The target is the SpoOB alpha-helical domain-containing protein from Syntrophomonadaceae.

Target sequence: MEAKHSMEILRRVRHDFANHLQVVSGYLELGRCQQVKEYIAEIVKDMAEEKKIFEAGLSAKEALYFFEKTLTARELGIILRYKDLEVNSLDLAKLNHKLDEVLNELSDQLKGREEEPVVYLSVHNNEEEITMLFSCTMLAQSLVRISIKE

Starting binder sequence: SPRIDLDSMSPEELVELGEVYVPIVNGGSDAPFMPFLEAVKAAKSPEEAIEELRRLFRRLVPHAERKAKDKRGSRPTRKYYRLVKEDLERLL

Predicted structure:
Amino acid sequence: MEAKHSMEILRRVRHDFANHLQVVSGYLELGRCQQVKEYIAEIVKDMAEEKKIFEAGLSAKEALYFFEKTLTARELGIILRYKDLEVNSLDLAKLNHKLDEVLNELSDQLKGREEEPVVYLSVHNNEEEITMLFSCTMLAQSLVRISIKE
Amino acid sequence: SPRIDLDSMSPEELVELGEVYVPIVNGGSDAPFMPFLEAVKAAKSPEEAIEELRRLFRRLVPHAERKAKDKRGSRPTRKYYRLVKEDLERLL
Repeated sequence: MEAKHSMEILRRVRHDFANHLQVVSGYLELGRCQQVKEYIAEIVKDMAEEKKIFEAGLSAKEALYFFEKTLTARELGIILRYKDLEVNSLDLAKLNHKLDEVLNELSDQLKGREEEPVVYLSVHNNEEEITMLFSCTMLAQSLVRISIKE
Repeated sequence: SPRIDLDSMSPEELVELGEVYVPIVNGGSDAPFMPFLEAVKAAKSPEEAIEELRRLFRRLVPHAERKAKDKRGSRPTRKYYRLVKEDLERLL
């Protein structure tokens, strides 16, 4: 089961990579060199933000979870980025229910906008609780704190 | 990049433009679009070549729009296909 799930994520990553090469090739064929530079810069930014997941000292299961959440958020029209992932032995099942709930609420509040909002998430835990800190400058409340009892 | 004006293009340039836009939009097999490309190559006049090329572009617009709206794609990918769709529409 875990291997099949990981393969599905890998297929999505490979599809994104192929799309990026297709787009770069397309811009070059159209003679739009400035757009190539801007496109690559945006991809590099996205990859740098994703790199934080893999530099956070997470287990493989945790890293895949947080990475997959960025893909899920994209389908909701949200660019999810991580500011801090400072966790130890994180209970993903407890986190997942609440995180999905918050992302759906944010999507509802933010729909109809021309530009997709960027939402930064920090996750911290201790023996007593999991704390999520969401920040997005497009919301009336630019900072939202949510705590989950462990 | 210069704007594209079909009326100022040679027959060879019109064929090349069609050959460029098919893979730019489609990403998969070109086979469904090859009859349109062959019609551009076989055109007997510049006006005929332009009309066949416009038929090709009309077939490509929905593909570009689908990709521009596909939220599984990244934001910069969707922006690219939106721009390509707009370019195709200007050429119609």

All structures and effects on binding described here are computed predictions, not measurements.

The first mutant makes two binder substitutions: Ser74Phe, at a loop residue that only grazes target His20 and Arg74, and Tyr80Phe, at a fourth-helix residue lying against target Val23, Gly26 and Tyr27. Predicted binding is improved, and this becomes the running best. Phe80 keeps the same partners, while Phe74 spreads across target His20, Tyr39, Glu42, Ile43 and Asp46. That added packing is the likelier cause, though neither substitution is tested alone.

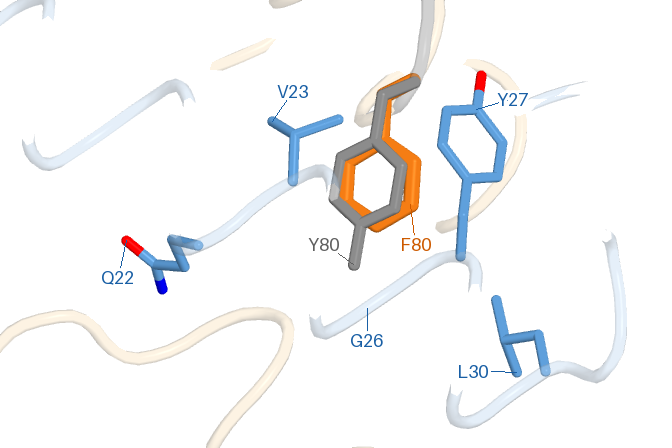
Tyr80Phe, with the old side chain gray, the new one orange, and target Val23, Gly26 and Tyr27 blue. In every panel, a dashed line is a polar contact in that particular model; only those that persist from model to model count as bonds in the text.

Pro76Lys and Arg78His alter the binder's fourth helix, where the proline rests on target Tyr39 and Glu42 and the arginine forms a salt bridge with target Glu116. Predicted binding is essentially unchanged, and neither is kept. Lys76 adds target Ile43 and a salt bridge to Asp46, but His78 has no stable partner and binder Phe74 shifts its packing, so gains and losses may cancel.

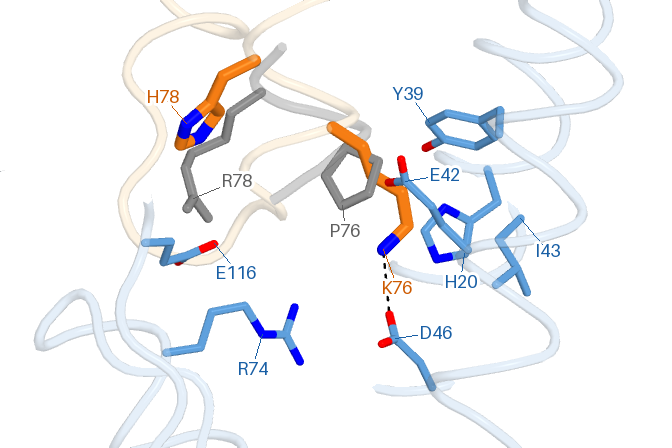
Pro76Lys and Arg78His, with target Tyr39, Glu42, Asp46 and Glu116.

Next come Lys67Asp, Phe74Leu, Pro76Ser and Tyr81Ile. Binder Phe74 and Pro76 both touch target Tyr39 and Glu42, whereas Lys67 and Tyr81 only skim the surface around target Gln22. The calculation strongly disfavors this mutant. It cannot be placed reliably on the target, so loss of the Phe74 ring is only a suspected cause.

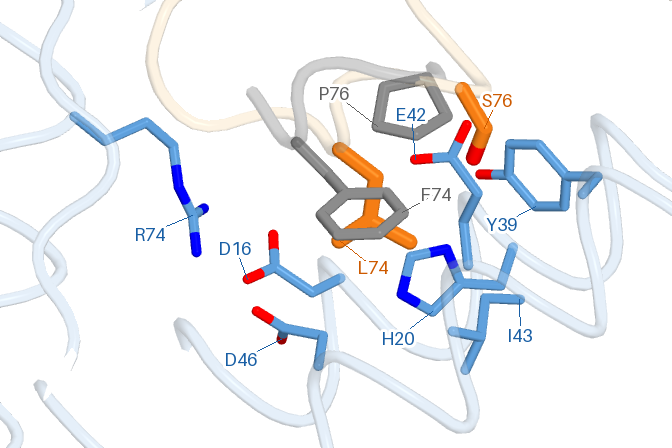
Phe74Leu and Pro76Ser laid onto the earlier design's pose, near target His20, Tyr39 and Glu42.

Pro23Tyr replaces a first-helix residue that makes a backbone hydrogen bond with target Gln22, and Gly73Phe a loop residue that scarcely reaches target Arg74. The mutant is predicted to bind more tightly, and both substitutions are carried forward. Tyr23 keeps the backbone bond, hydrogen-bonds to target Ser25 and lies against Ser25 and Glu29, while Phe73 meets target His15. Either ring, or both, may help by covering previously unused surface.

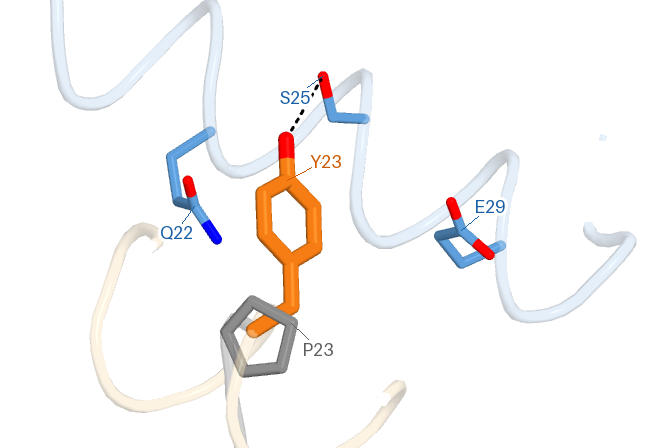
Pro23Tyr beside target Gln22, Ser25 and Glu29.

Arg72Leu comes with Phe80Tyr. Binder Arg72 makes a backbone hydrogen bond with target Arg74 and leans on Glu75, and binder Phe80 covers target Val23, Gly26 and Tyr27. Predicted binding is reduced, so the running best stands. Both new residues keep those contacts, leaving the decline unexplained, although losing a positive charge beside target Glu75 could contribute.

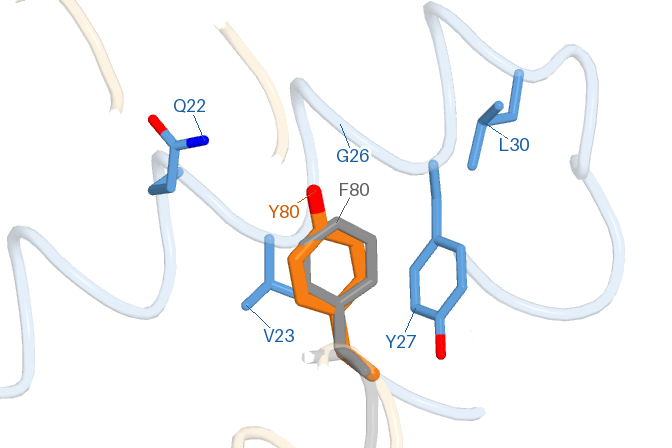
Phe80Tyr against target Val23, Gly26 and Tyr27.

Gly28Arg, in a binder loop, and Val84Ala, in the fourth helix, change residues with no lasting target contact. The pair is predicted to be severely damaging. Neither new residue engages the target, and binder Thr77 merely loses its contact with target Val23. The cost may lie within the binder, since glycine permits unusual turns and valine fills more space than alanine.

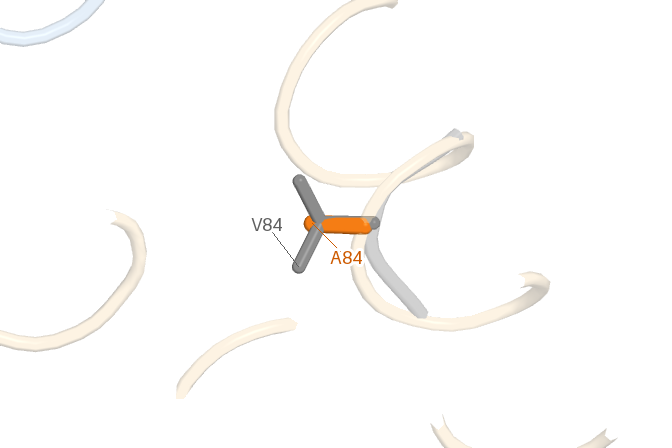
Val84Ala, with no target residue near enough to be drawn.

Tyr23Thr, Arg78Phe, Phe80Arg and Asp87Glu change the binder rings lying on target Ser25 and Val23, along with the salt-bridge partners of target Glu116 and Arg32. This mutant is predicted to bind far more weakly. No dependable bound arrangement emerges. Arginine seems ill suited to the largely nonpolar patch beneath binder position 80, but its effect cannot be separated from the rest.

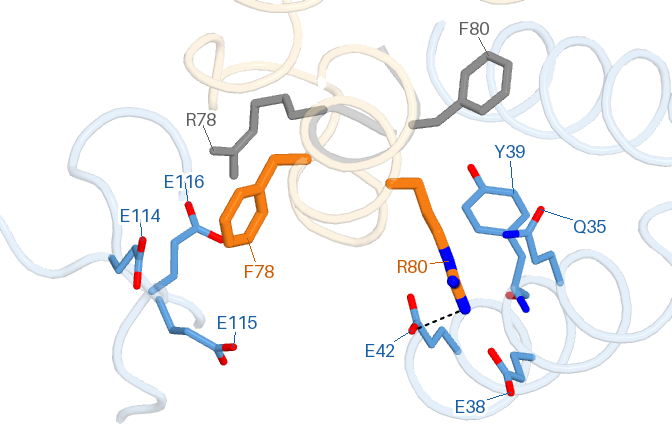
Phe80Arg and Arg78Phe, with target Glu38, Tyr39, Glu42 and Glu116.

Another mutant combines Gly27Asp, Phe74Tyr, Pro76Leu and Asp87Ser. Binder Gly27 brushes target Gln22, Phe74 and Pro76 share the patch around target Tyr39, and Asp87 pairs with target Arg32. Predicted binding is greatly reduced. Leu76 keeps the proline's partners, but Tyr74 holds only target His20 and Asp46, and Asp27 and Ser87 have no stable contact. Thinner packing and the missing salt bridge are both plausible causes.

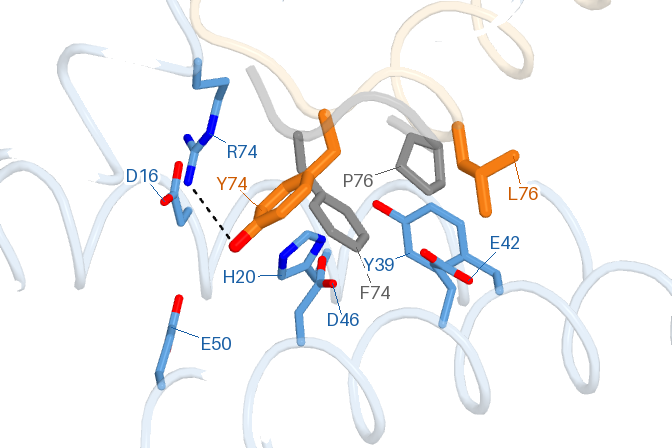
Phe74Tyr and Pro76Leu near target His20, Tyr39, Glu42 and Asp46.

Ser1Asn, Pro76Gln, Phe80Tyr and Leu83Glu follow. In the running best, Ser1 grazes target Arg32 and Leu83 rests on it, while Pro76 and Phe80 sit by target Glu42 and Val23 respectively. The set is predicted to be tolerated, without gain, and is not kept. Gln76 hydrogen-bonds to target Glu42 and Glu83 to target Tyr27, perhaps offset by binder Phe74 slipping off target Tyr39 and Glu42.

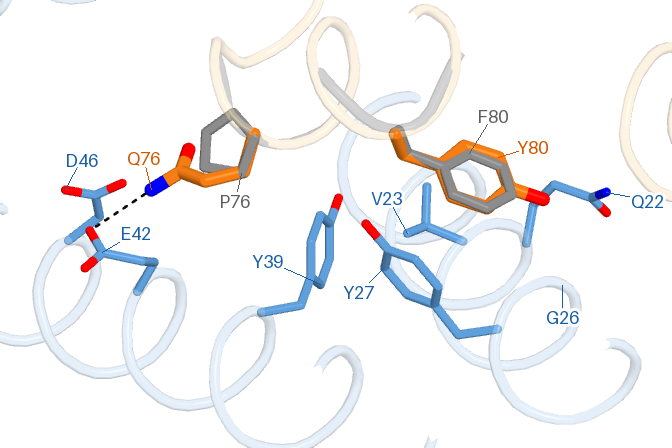
Phe80Tyr and Pro76Gln, with target Val23, Tyr27, Tyr39 and Glu42.

Arg72Trp and Phe74Leu change the binder loop where it meets target Arg74 and Glu75 and the patch around target His20 and Ile43. The pair is heavily disfavored by the calculation. Trp72 lies against target Arg12 and Glu75 without the backbone hydrogen bond, and Leu74 touches only target Arg74. Hydrophobicity alone may not replace the reach and flat face of phenylalanine.

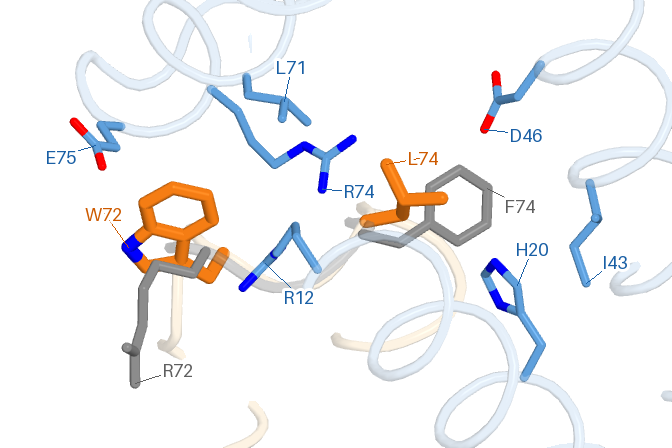
Phe74Leu and Arg72Trp among target Arg12, His20, Arg74 and Glu75.

Arg72Phe and Phe74Asn replace the same binder residues, with the same starting contacts. Much weaker binding is predicted. Phe72 makes backbone hydrogen bonds with target Arg12 and Arg74 and touches Arg12 and His15, but Asn74 reaches only target Arg74. The new contacts apparently cannot make up for the vacated patch, the lost charge, or both.

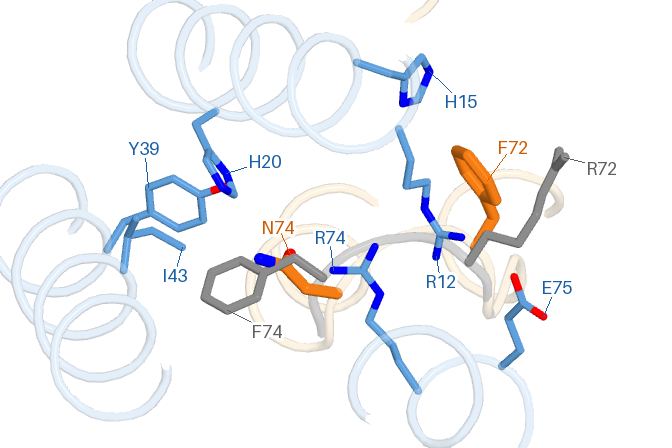
Phe74Asn and Arg72Phe near target Arg12, His15, His20 and Arg74.

Ser1Glu changes the binder terminus near target Arg32, and Thr77His a fourth-helix residue that touches target Val23 and hydrogen-bonds to Tyr39. Predicted binding is reduced. Glu1 finds no steady partner, and His77 sits against target Asn19 and Val23 without the hydrogen bond, suggesting that the threonine's bond is useful.

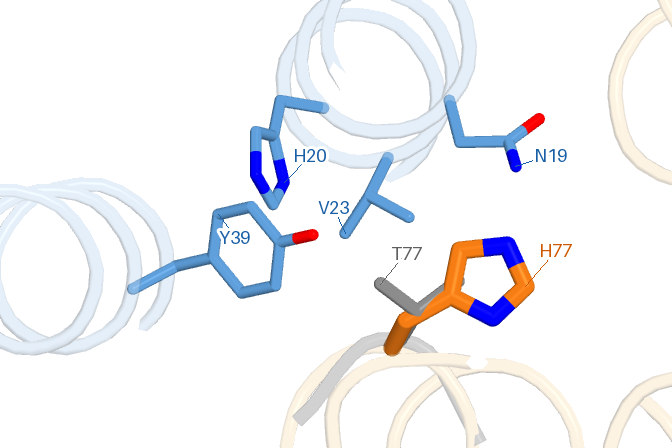
Thr77His beside target Asn19, His20, Val23 and Tyr39.

Val20Ile and Arg78Val now accompany Phe80Tyr and Leu83Glu. Binder Val20 lies at the edge of target Glu29, Arg78 pairs with target Glu116, Phe80 covers the patch around target Gly26, and Leu83 touches target Arg32. The calculation favors this mutant, which becomes the running best. Ile20 stays peripheral, Tyr80 packs as before and Glu83 hydrogen-bonds to target Tyr27. Val78 has no stable partner, but binder Arg75 takes over the salt bridge. Tyr80 and Glu83 bring no net gain alongside Asn1 and Gln76, so the benefit seems to depend on the accompanying substitutions.

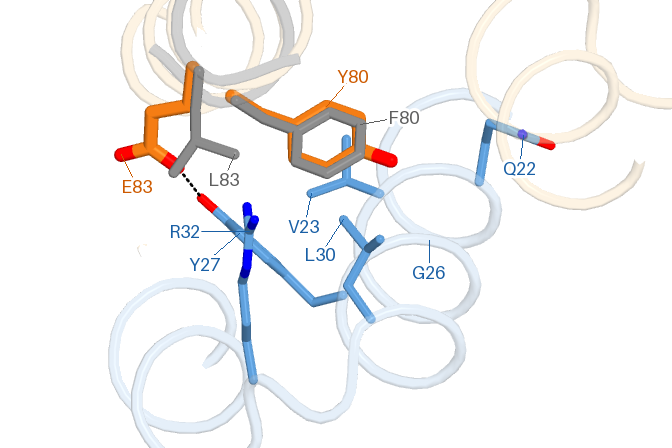
Phe80Tyr and Leu83Glu, with target Val23, Gly26, Tyr27 and Arg32.

Ser1Glu, Arg72Tyr, Phe74Asn and Thr77Gln alter the terminus near target Arg32, the loop spanning target Arg12, Arg74 and His20, and the hydrogen-bond partner of target Tyr39. Together they are predicted to be highly damaging. Glu1 and Asn74 hydrogen-bond to target Gln35 and Arg74 respectively, but Tyr72 and Gln77 lose their predecessors' hydrogen bonds, the packing at 74 disappears and binder Phe73 leaves target His15. Scattered polar contacts seem a poor exchange for a seated loop.

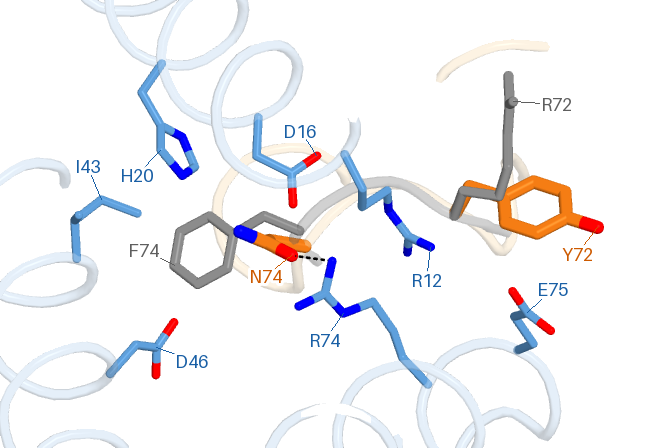
Phe74Asn and Arg72Tyr among target Arg12, His20, Arg74 and Glu75.

In the binder's first helix, Ile20Arg changes a residue skimming target Glu29 and Leu30, and Tyr23Phe one hydrogen-bonded to target Ser25. Predicted binding is about the same, and the running best stays. Arg20 forms a salt bridge with target Glu29, while Phe23 keeps its packing and backbone bond but loses the bond to target Ser25. The hydroxyl may be dispensable, or the bridge may compensate.

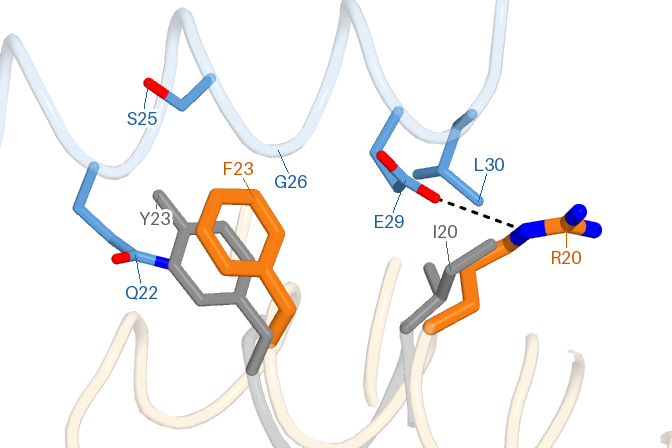
Tyr23Phe and Ile20Arg beside target Ser25, Glu29 and Leu30.

Gly18Ala and Val78Arg, at binder positions without stable target contacts, join Tyr23Arg and Ile24Ala, at residues covering target Ser25, Gly26, Glu29 and Leu30. The combination is predicted to be tolerated but no better, and is not adopted. The backbone bonds to target Gln22 survive, Arg23 pairs with target Glu29, and Arg78 reclaims target Glu116 from binder Arg75. The added charge pairing may balance the packing lost with Ala24.

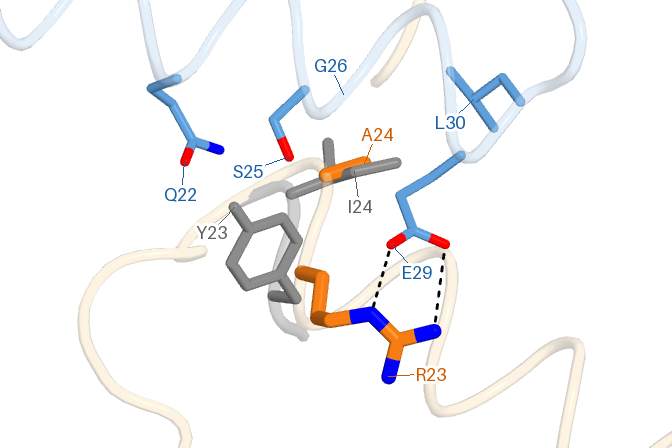
Tyr23Arg and Ile24Ala, with target Gln22, Gly26, Glu29 and Leu30.

The best design overall carries Val20Ile, Pro23Tyr, Gly73Phe, Ser74Phe, Arg78Val and Leu83Glu, with position 80 back at tyrosine. It is predicted to bind far more tightly than the start, through a confidently modelled interface.

Final binder sequence: SPRIDLDSMSPEELVELGEIYVYIVNGGSDAPFMPFLEAVKAAKSPEEAIEELRRLFRRLVPHAERKAKDKRFFRPTVKYYREVKEDLERLL

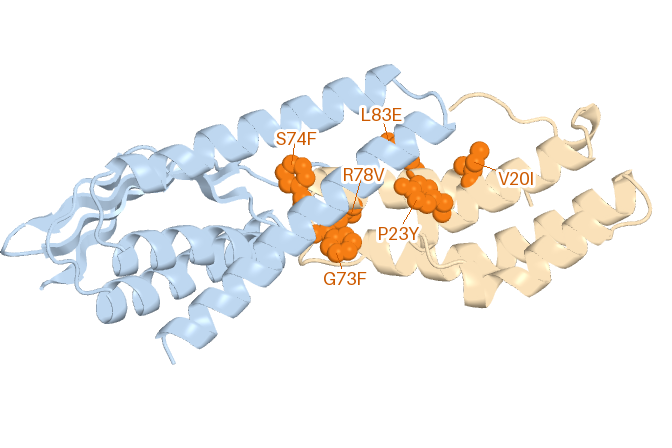
The final complex, with the target pale blue, the binder pale orange and side chains that differ from the start as orange spheres.

The predictions favor a binder loop with Arg72 beside target Arg12 and Glu75, Phe73 on target His15, and above all Phe74 across target His20, Tyr39, Glu42, Ile43 and Asp46. Every mutant replacing Phe74 with leucine, asparagine or tyrosine is strongly disfavored, though each carries other substitutions. In the fourth helix, they favor Thr77 hydrogen-bonded to target Tyr39, phenylalanine or tyrosine at 80, an arginine at 75 or 78 for target Glu116, and Asp87 for target Arg32, with Glu83 a suitable partner for target Tyr27.

Binder positions 23 and 24 hold target Gln22 through backbone bonds and allow more variety, with a ring or an arginine at 23 facing target Glu29. Position 76 accommodates proline, lysine or glutamine. The calculations argue against trading loop packing for isolated hydrogen bonds, against removing Arg72, and against assuming that binder Gly28 and Val84 are free to change because they lie off the interface.